# Side-chain choices for a minibinder against a RepL domain protein

The binder covers a surface made of an exposed strand, the loop leading into it and neighbouring helices. The target is a plasmid replication protein RepL domain-containing protein from Paenibacillaceae.

Target sequence: MASKRPVNRVRNVYWGAFILDWFKYLQDHELSAADYRILFYLCHKMYNDDNTARVRQKIISHDLAMDKGNVSKCLKKLRTKQFIAKAPDGYMINPHLFYAGNGYHNRENLRDSFDRLLIDESESLRFSFNEDEHTLEVLGDMDDWPFN

Starting minibinder, 69 residues: EFNFDKNYVYFFFVDAKDKKLIKETRKKAKELFEKRGIHTVVAVFDPKSDQYSPYIYSSIPMNFLKSVQ

Computed backbone of the complex, before any changes:
Amino acid sequence: MASKRPVNRVRNVYWGAFILDWFKYLQDHELSAADYRILFYLCHKMYNDDNTARVRQKIISHDLAMDKGNVSKCLKKLRTKQFIAKAPDGYMINPHLFYAGNGYHNRENLRDSFDRLLIDESESLRFSFNEDEHTLEVLGDMDDWPFN
Amino acid sequence: EFNFDKNYVYFFFVDAKDKKLIKETRKKAKELFEKRGIHTVVAVFDPKSDQYSPYIYSSIPMNFLKSVQ
């Protein structure tokens, strides 16, 4: 069975990849340790076939032993920075920035799905990874970004 | 078989309860960096830990998780 199961943390190591260029955007003075902890928790919990961590705020709060209000604030911040998007069953990690699994074709499909989530919320897209040049393009003027 | 790409930083996520797998993963991650120049990080989540940093190994400085000043 090749499919990914929701709670498959037995003996297998799961891994994903951050775009090296994005690593400088992880260095963000507005982010606290709690924000990074939640981000990497979501990256750990996501399924590689849809880049989505199927967890709700209540479960995140329980698993990390964090106050629900603090979890909510962290998630809003991560969404505003477009590191994640709200999906029907949880949170999708931005596949322009982080993905797991194999194959270039799957990454393109995931990126389209993520961009659709943002567009459906009337958001302007911030990140686009260029696979041919291995560069992360930040879309839009920095002066227009609401959190400069 | 997975083809690692130097343009990425690979995060390996391991359950805190599996001490043997943690050691094996750290060894493999370190080897990938030392032999092939592939940047790697090993992250261990333990929700009952009082530590902020989940990383037990990183080939890249993770200074943004602590004060560097």
């Amino acid at each position: 069975m090749a499919s990914k199961r929701p709670v498959n943390r037995v003996r297998n190591v799961y891994w994903g990849a951050f775009i090296l260029d994005w690593f400088k955007y992880l260095q963000d003075h507005e982010l606290s340790a709690a924000d990074y902890r939640i981000l990497f928790y979501l990256c750990h919990k996501m399924y590689n076939d849809d880049n989505t961590a199927r967890v709700r705020q209540k479960i995140i709060s329980h698993d990390l032993a964090m106050d629900k209000g603090n979890v909510s604030k962290c998630l809003k911040k991560l969404r505003t920075k477009q590191f994640i998007a709200k999906a029907p069953d949880g949170y999708m990690i931005n596949p322009h920035l982080f993905y797991a699994g194999n194959g270039y074709h799957n990454r393109e499909n995931l990126r389209d799905s993520f961009d659709r989530l943002l567009i459906d919320e009337s958001e302007s897209l911030r990140f686009s990874f260029n696979e041919d040049e291995h560069t992360l393009e930040v879309l839009g003027d920095m002066d227009d970004w609401p959190f400069n | 078989e997975f083809n690692f790409d130097k343009n990425y930083v690979y995060f390996f996520f391991v359950d805190a309860k599996d001490k043997k797998l943690i050691k094996e993963t750290r060894k493999k991650a370190k080897e990938l960096f030392e032999k092939r120049g592939i940047h790697t990080v090993v992250a261990v989540f333990d929700p009952k830990s009082d530590q902020y940093s989940p990383y037990i190994y990183s080939s890249i400085p993770m200074n943004f998780l602590k004060s560097v000043q």

All structures and outcomes here are computed, and none has been confirmed by experiment. Each trial is compared with the working design, the best variant so far. Residues belong to the binder unless marked as the target's.

## Trial 1: Asp5Gln + Val9Leu

What follows from neutralizing a loop charge and enlarging a first-strand valine?

Prediction: The modelled interaction gets weaker. Neither this variant nor the start docks reliably, so contacts cannot explain why.

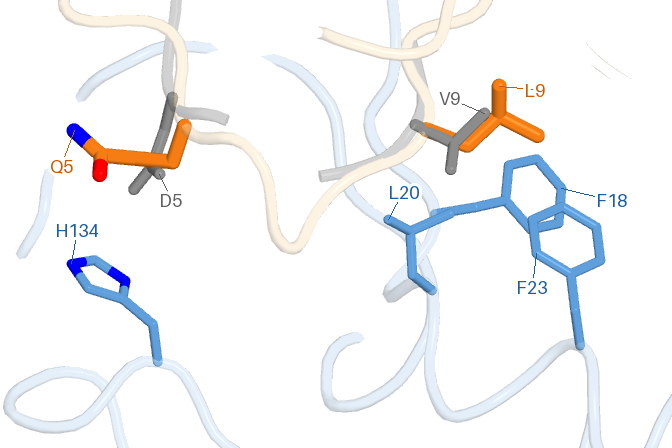
Val9Leu and Asp5Gln near target Phe18, Leu20, Phe23 and His134, with old side chains gray, new ones orange and target residues blue. Throughout, dashed lines are the polar contacts of just the one model drawn; a bond that most other predictions lack is treated as absent in the text.

## Trial 2: Pro47Asn

Does a more flexible, polar residue in this loop matter?

Prediction: The score holds level. Asn47 finds no lasting partner on the target, and the start remains the working design.

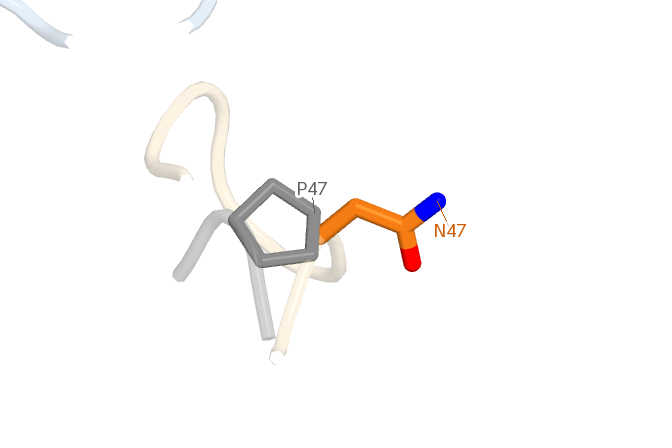
Pro47Asn, with the old binder laid onto the new pose and no target residue close enough to draw.

## Trial 3: Phe45Ile

How does a branched side chain compare with a ring in the second strand?

Prediction: The two score about alike. Placement on the target stays uncertain, and Phe45 is retained.

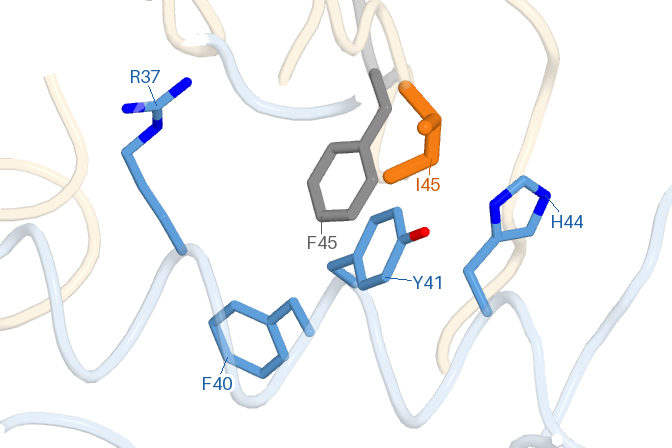
Phe45Ile beside target Arg37, Phe40, Tyr41 and His44.

## Trial 4: Leu21Tyr + Pro47Arg

What do a first-helix ring and a positive loop charge bring?

Prediction: The pair is tolerated, without gain, and is not kept. Tyr21 rests against target Val10 and Arg11, while Arg47 only grazes target Asp63.

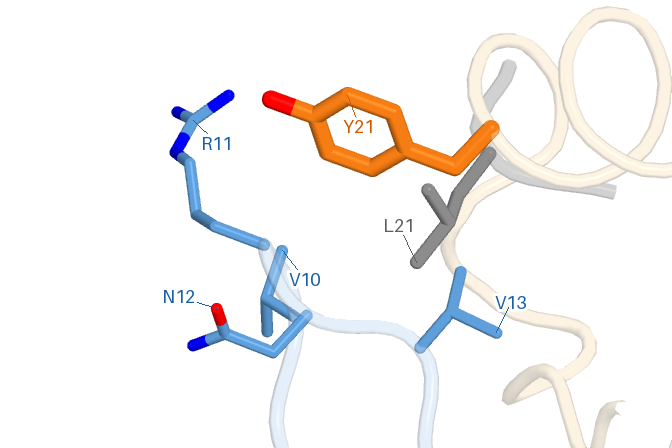
Leu21Tyr beside target Val10, Arg11, Asn12 and Val13.

## Trial 5: Thr25Leu

What if a small polar residue in the first helix becomes leucine?

Prediction: The modelled interaction gets stronger, and Leu25 enters the working design. The previously uncertain pose is now defined, with Leu25 against target Val13. Leucine plausibly suits both that nonpolar partner and its own helix.

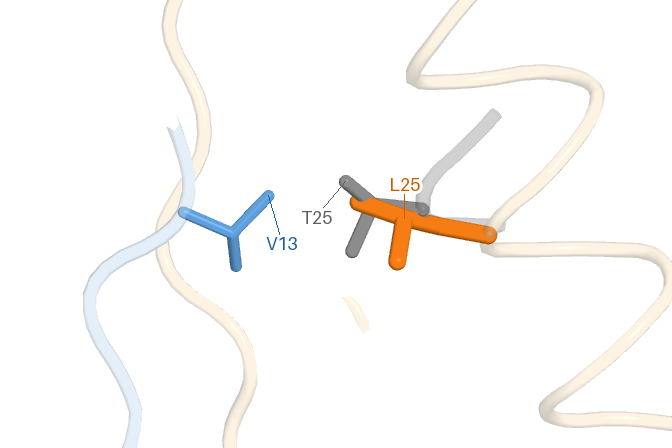
Thr25Leu beside target Val13.

## Trial 6: Leu21Phe + Phe64Met

Can the first helix gain a ring while the second loses one?

Prediction: The score barely moves, and neither mutation is kept. Position 21 trades target Asn12 for Arg11 while holding Val13. Phe64 touches target Phe23, Leu26, Gln27 and Tyr36, whereas Met64 reaches only the last. Elsewhere, Phe13 gains target Phe40 and Tyr10 loses target Trp15, so the effects may cancel.

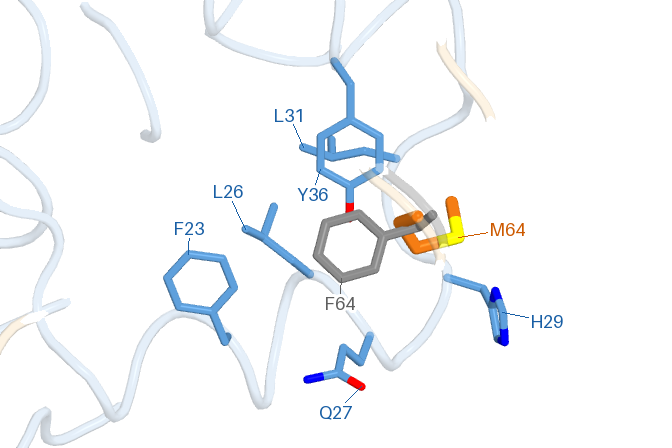
Phe64Met among target Phe23, Leu26, Gln27 and Tyr36.

## Trial 7: Phe13Tyr

What does an added hydroxyl do on this first-strand ring?

Prediction: The mutation is damaging, so Phe13 stays. It shares a backbone hydrogen bond with target Tyr14 and nestles against target Tyr14, Cys43 and His44. With tyrosine, no dependable pose emerges; perhaps the site cannot accommodate a polar tip.

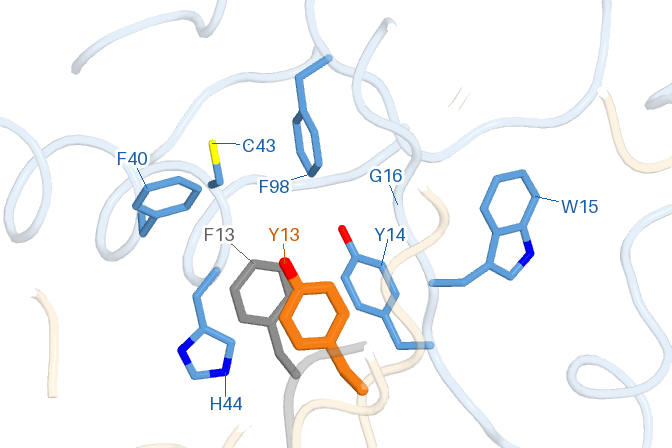
Phe13Tyr near target Tyr14, Phe40, Cys43 and His44.

## Trial 8: Tyr8Trp + Phe64Thr

How does a larger first-strand ring fare alongside a smaller second-helix residue?

Prediction: The pair scores far below the working design and is dropped. Tyr8 meets target Ala17, Ile19 and Tyr99, and Phe64 covers the target helices, but the variant cannot be placed reliably. Threonine, small and poor at forming helices, is a plausible culprit, though untested alone.

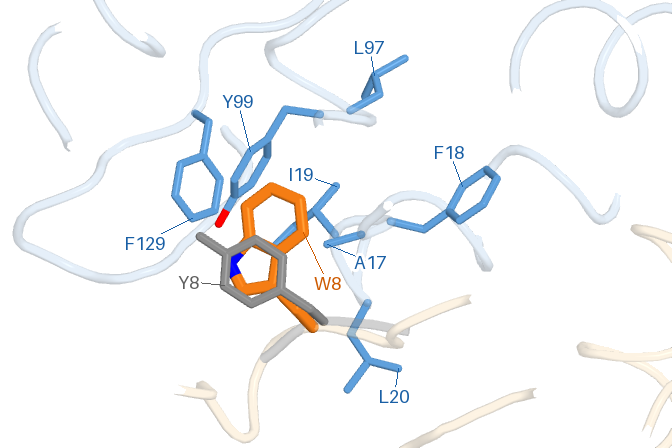
Tyr8Trp near target Ala17, Ile19 and Tyr99.

## Trial 9: Tyr8Trp + Asp50Gly

What if the same tryptophan accompanies a third-strand glycine?

Prediction: Computed affinity rises sharply, and both mutations are carried forward. Trp8 gives up a hydrogen bond to target Tyr99 but adds contact with target Phe18 and Phe129. Gly50 keeps the backbone hydrogen bond to target Arg37, while Phe45 replaces Asp50 against target Leu64. Removing a charge beside that leucine may help, but neither mutation is isolated.

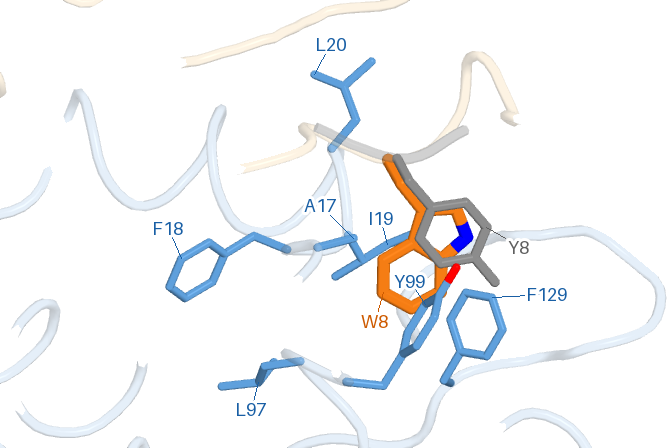
Tyr8Trp among target Ala17, Phe18, Ile19, Tyr99 and Phe129.

## Trial 10: Phe11Met + Phe45Arg + Ile60Ala + Leu65Phe

What happens when hydrophobic residues change across two strands, a loop and a helix?

Prediction: The modelled interaction gets much weaker, and the set is discarded. Met11 keeps its backbone pairing but loses target Phe23. Arg45 leaves target His44 and Leu64, Ala60 leaves target Leu20, and Phe65 merely brushes target Phe40, where leucine sits firmly. The combined loss of nonpolar packing probably accounts for the fall.

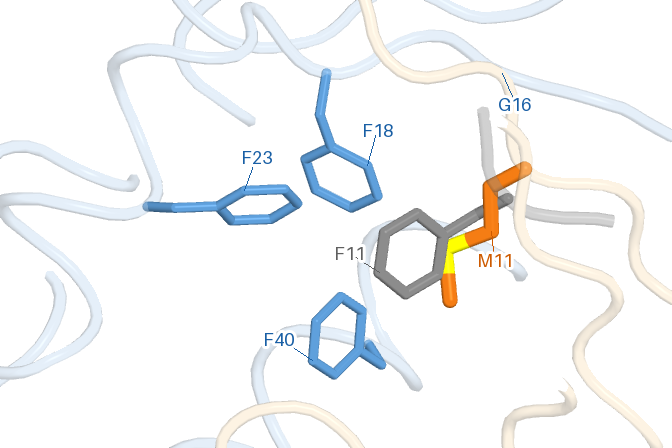
Phe11Met beside target Gly16, Phe18, Phe23 and Phe40.

## Trial 11: Asn7Ile + Phe13Tyr + Met62Ile + Phe64Ile

How do isoleucines in two loops and the second helix combine with Tyr13?

Prediction: Expected affinity falls steeply, leaving the working design unchanged. There, Asn7 pairs with the backbone of target Leu20, and Met62 and Phe64 lean on target Phe23; the variant has no trustworthy pose. Phe13Tyr, damaging alone, likely contributes.

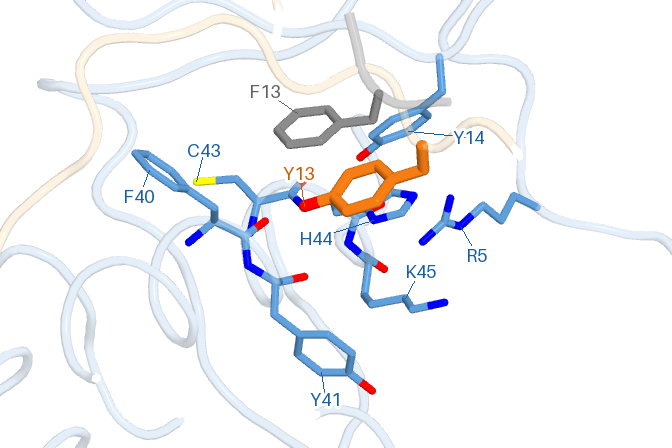
Phe13Tyr, with the variant laid onto the earlier design's pose, near target Tyr14, Cys43 and His44.

## Trial 12: Phe12Gly + Tyr52Phe

What comes of removing a first-strand ring and a third-strand hydroxyl?

Prediction: The pair is severely damaging and is set aside. Phe12 covers target Val13 and Trp15, while Tyr52 lies against target Tyr41 and hydrogen-bonds to target His44. Glycine cannot supply that cover, nor phenylalanine that bond, and docking becomes uncertain. Glycine may also loosen the strand.

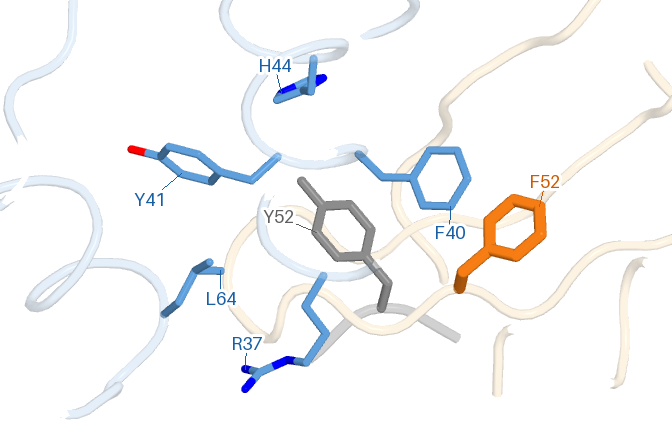
Tyr52Phe near target Phe40, Tyr41 and His44.

## Trial 13: Asn3Asp + Trp8Tyr + Leu25Thr + Lys28Phe

What if Tyr8 and Thr25 return, together with a loop aspartate and a first-helix phenylalanine?

Prediction: The variant scores above the working design and replaces it. Lys28 sits near the similarly charged target Arg11, whereas Phe28 contacts target Arg9 and Val10. Tyr8 loses target Phe129, Thr25 still touches target Val13, Leu21 regains that valine, and position 3 stays unengaged. Relief of repulsion is a reasonable explanation, though not tested separately.

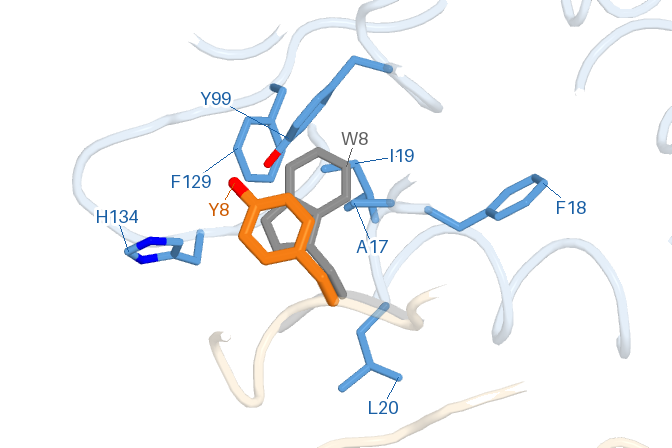
Trp8Tyr among target Ala17, Phe18, Ile19, Tyr99 and Phe129.

## Trial 14: Phe12Tyr

How does this first-strand ring take a hydroxyl?

Prediction: Computed affinity is essentially unchanged, and Phe12 stays. Either ring lies against target Val13 and Trp15, suggesting that the aromatic face is what counts.

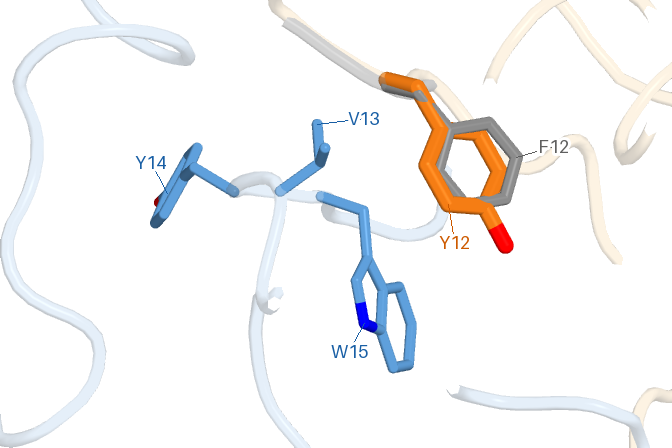
Phe12Tyr beside target Val13, Tyr14 and Trp15.

## Trial 15: Ser67Met

Does a longer, nonpolar side chain in the second helix make a difference?

Prediction: It scores level with the working design and is not adopted. Ser67 touches target Ala33; methionine also reaches target Tyr36, to no evident benefit.

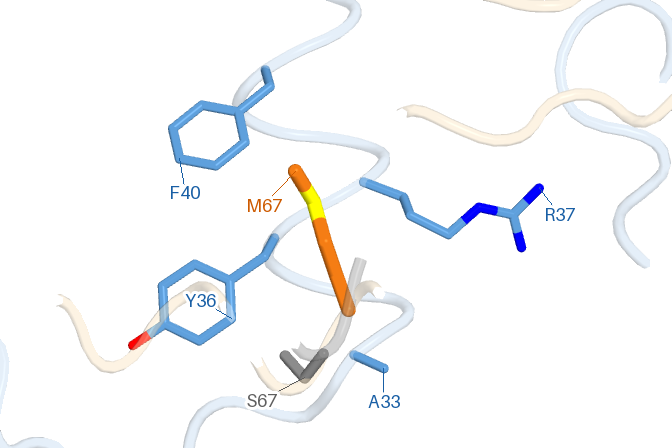
Ser67Met near target Ala33 and Tyr36.

## Trial 16: Phe28Ser

What if this first-helix ring shrinks to serine?

Prediction: The mutation is tolerated, although Phe28 is retained. Contacts with target Arg9 and Val10 vanish at little cost, which fits the idea that losing lysine matters more here than gaining a ring.

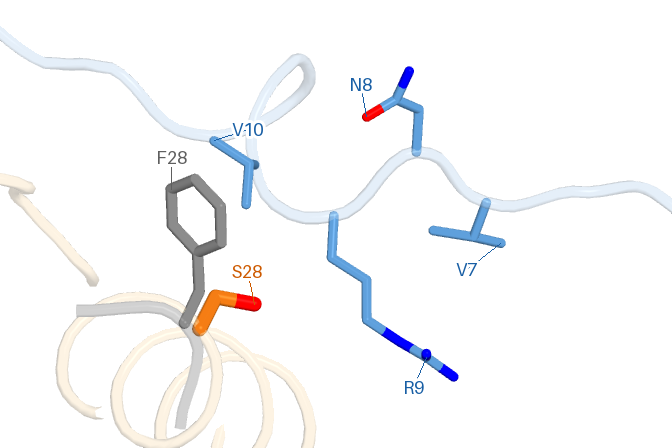
Phe28Ser near target Arg9 and Val10.

## Trial 17: Pro54Phe

How does phenylalanine compare with proline in the third strand?

Prediction: The mutation is advantageous and joins the working design. Pro54 has no consistent target partner, whereas Phe54 meets target Phe40, which Phe64 now touches too. The ring may complete an aromatic cluster, and removing proline may also steady the strand.

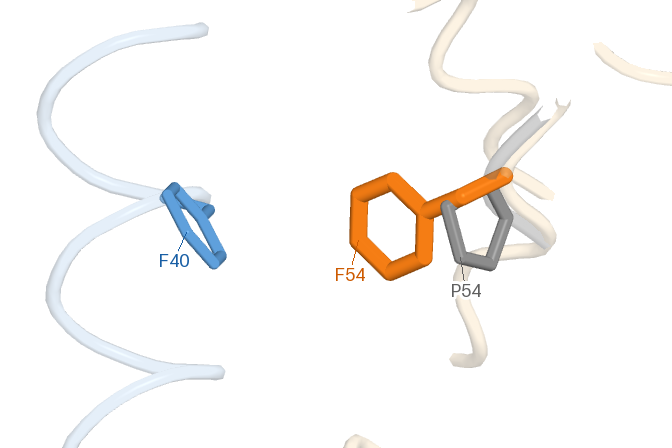
Pro54Phe beside target Phe40.

## Trial 18: Asn7Met + Tyr8Glu

What do methionine and glutamate do at the entrance to the first strand?

Prediction: The modelled interaction holds steady, and neither is kept. Met7 preserves the backbone bond to target Leu20 and adds packing there. Glu8 maintains tyrosine's contacts and also hydrogen-bonds to target His134. The cost of partly burying a charge may offset these additions.

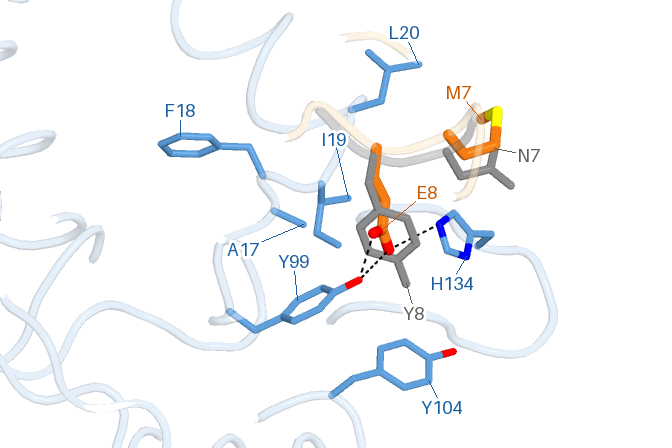
Tyr8Glu and Asn7Met near target Ile19, Leu20, Tyr99 and His134.

## Trial 19: Val68Leu

Does a larger branched residue in the terminal loop matter?

Prediction: The score is about the same, so Val68 stays. Leucine keeps target Tyr36 and exchanges target Arg37 for Ala33 and Phe40, while His39 loses target Leu20, apparently an even trade.

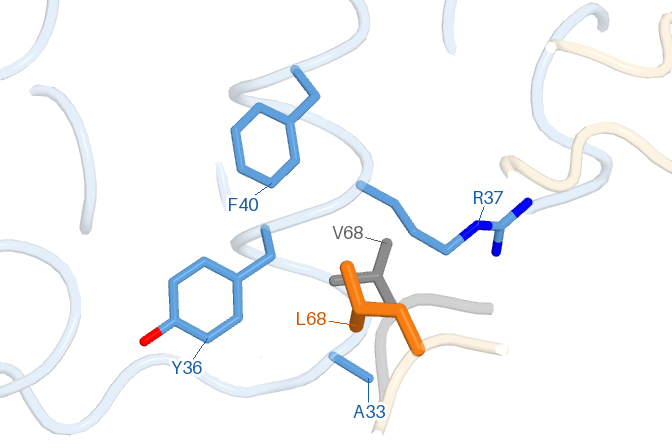
Val68Leu among target Ala33, Tyr36, Arg37 and Phe40.

## The resulting design

The best design comes from trial 17 and scores far above the start, differing from it by Asn3Asp + Lys28Phe + Asp50Gly + Pro54Phe.

Final sequence: EFDFDKNYVYFFFVDAKDKKLIKETRKFAKELFEKRGIHTVVAVFDPKSGQYSFYIYSSIPMNFLKSVQ

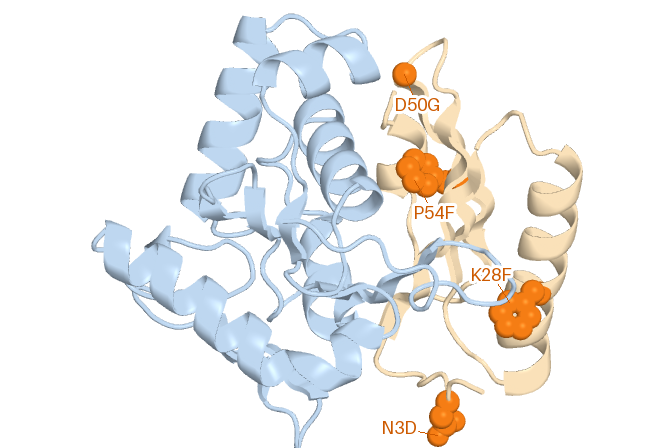
The whole final complex, with the target pale blue, the binder pale orange and side chains that differ from the start as orange spheres.

## What this target wants from a binder

The predictions favor strand pairing, with binder residues 7, 9, 11 and 13 bonded through the backbone to target Leu20, Phe18, Gly16 and Tyr14, respectively. Along that strand they favor phenylalanine at 13 and accept phenylalanine or tyrosine at 12. Position 8 is more permissive, taking tyrosine, tryptophan or glutamate in suitable combinations.

They also favor nonpolar cover of the target helices. Phe11, Phe54, Phe64 and Leu65 surround target Phe40, while Val9, Ile60 and Met62 cover the patch at target Leu20 and Phe23. Phe45 and Tyr52 engage target His44. Glycine at 50 and an uncharged residue at 28 appear helpful, though both arrive with other mutations.

The clearest thing to avoid is tyrosine at 13. Glycine at 12, threonine or isoleucine at 64, and several simultaneous losses of hydrophobic packing are suspect, on the evidence of combined mutations only. Extra contacts at the rim, as at 67 and 68, bring no predicted gain in affinity.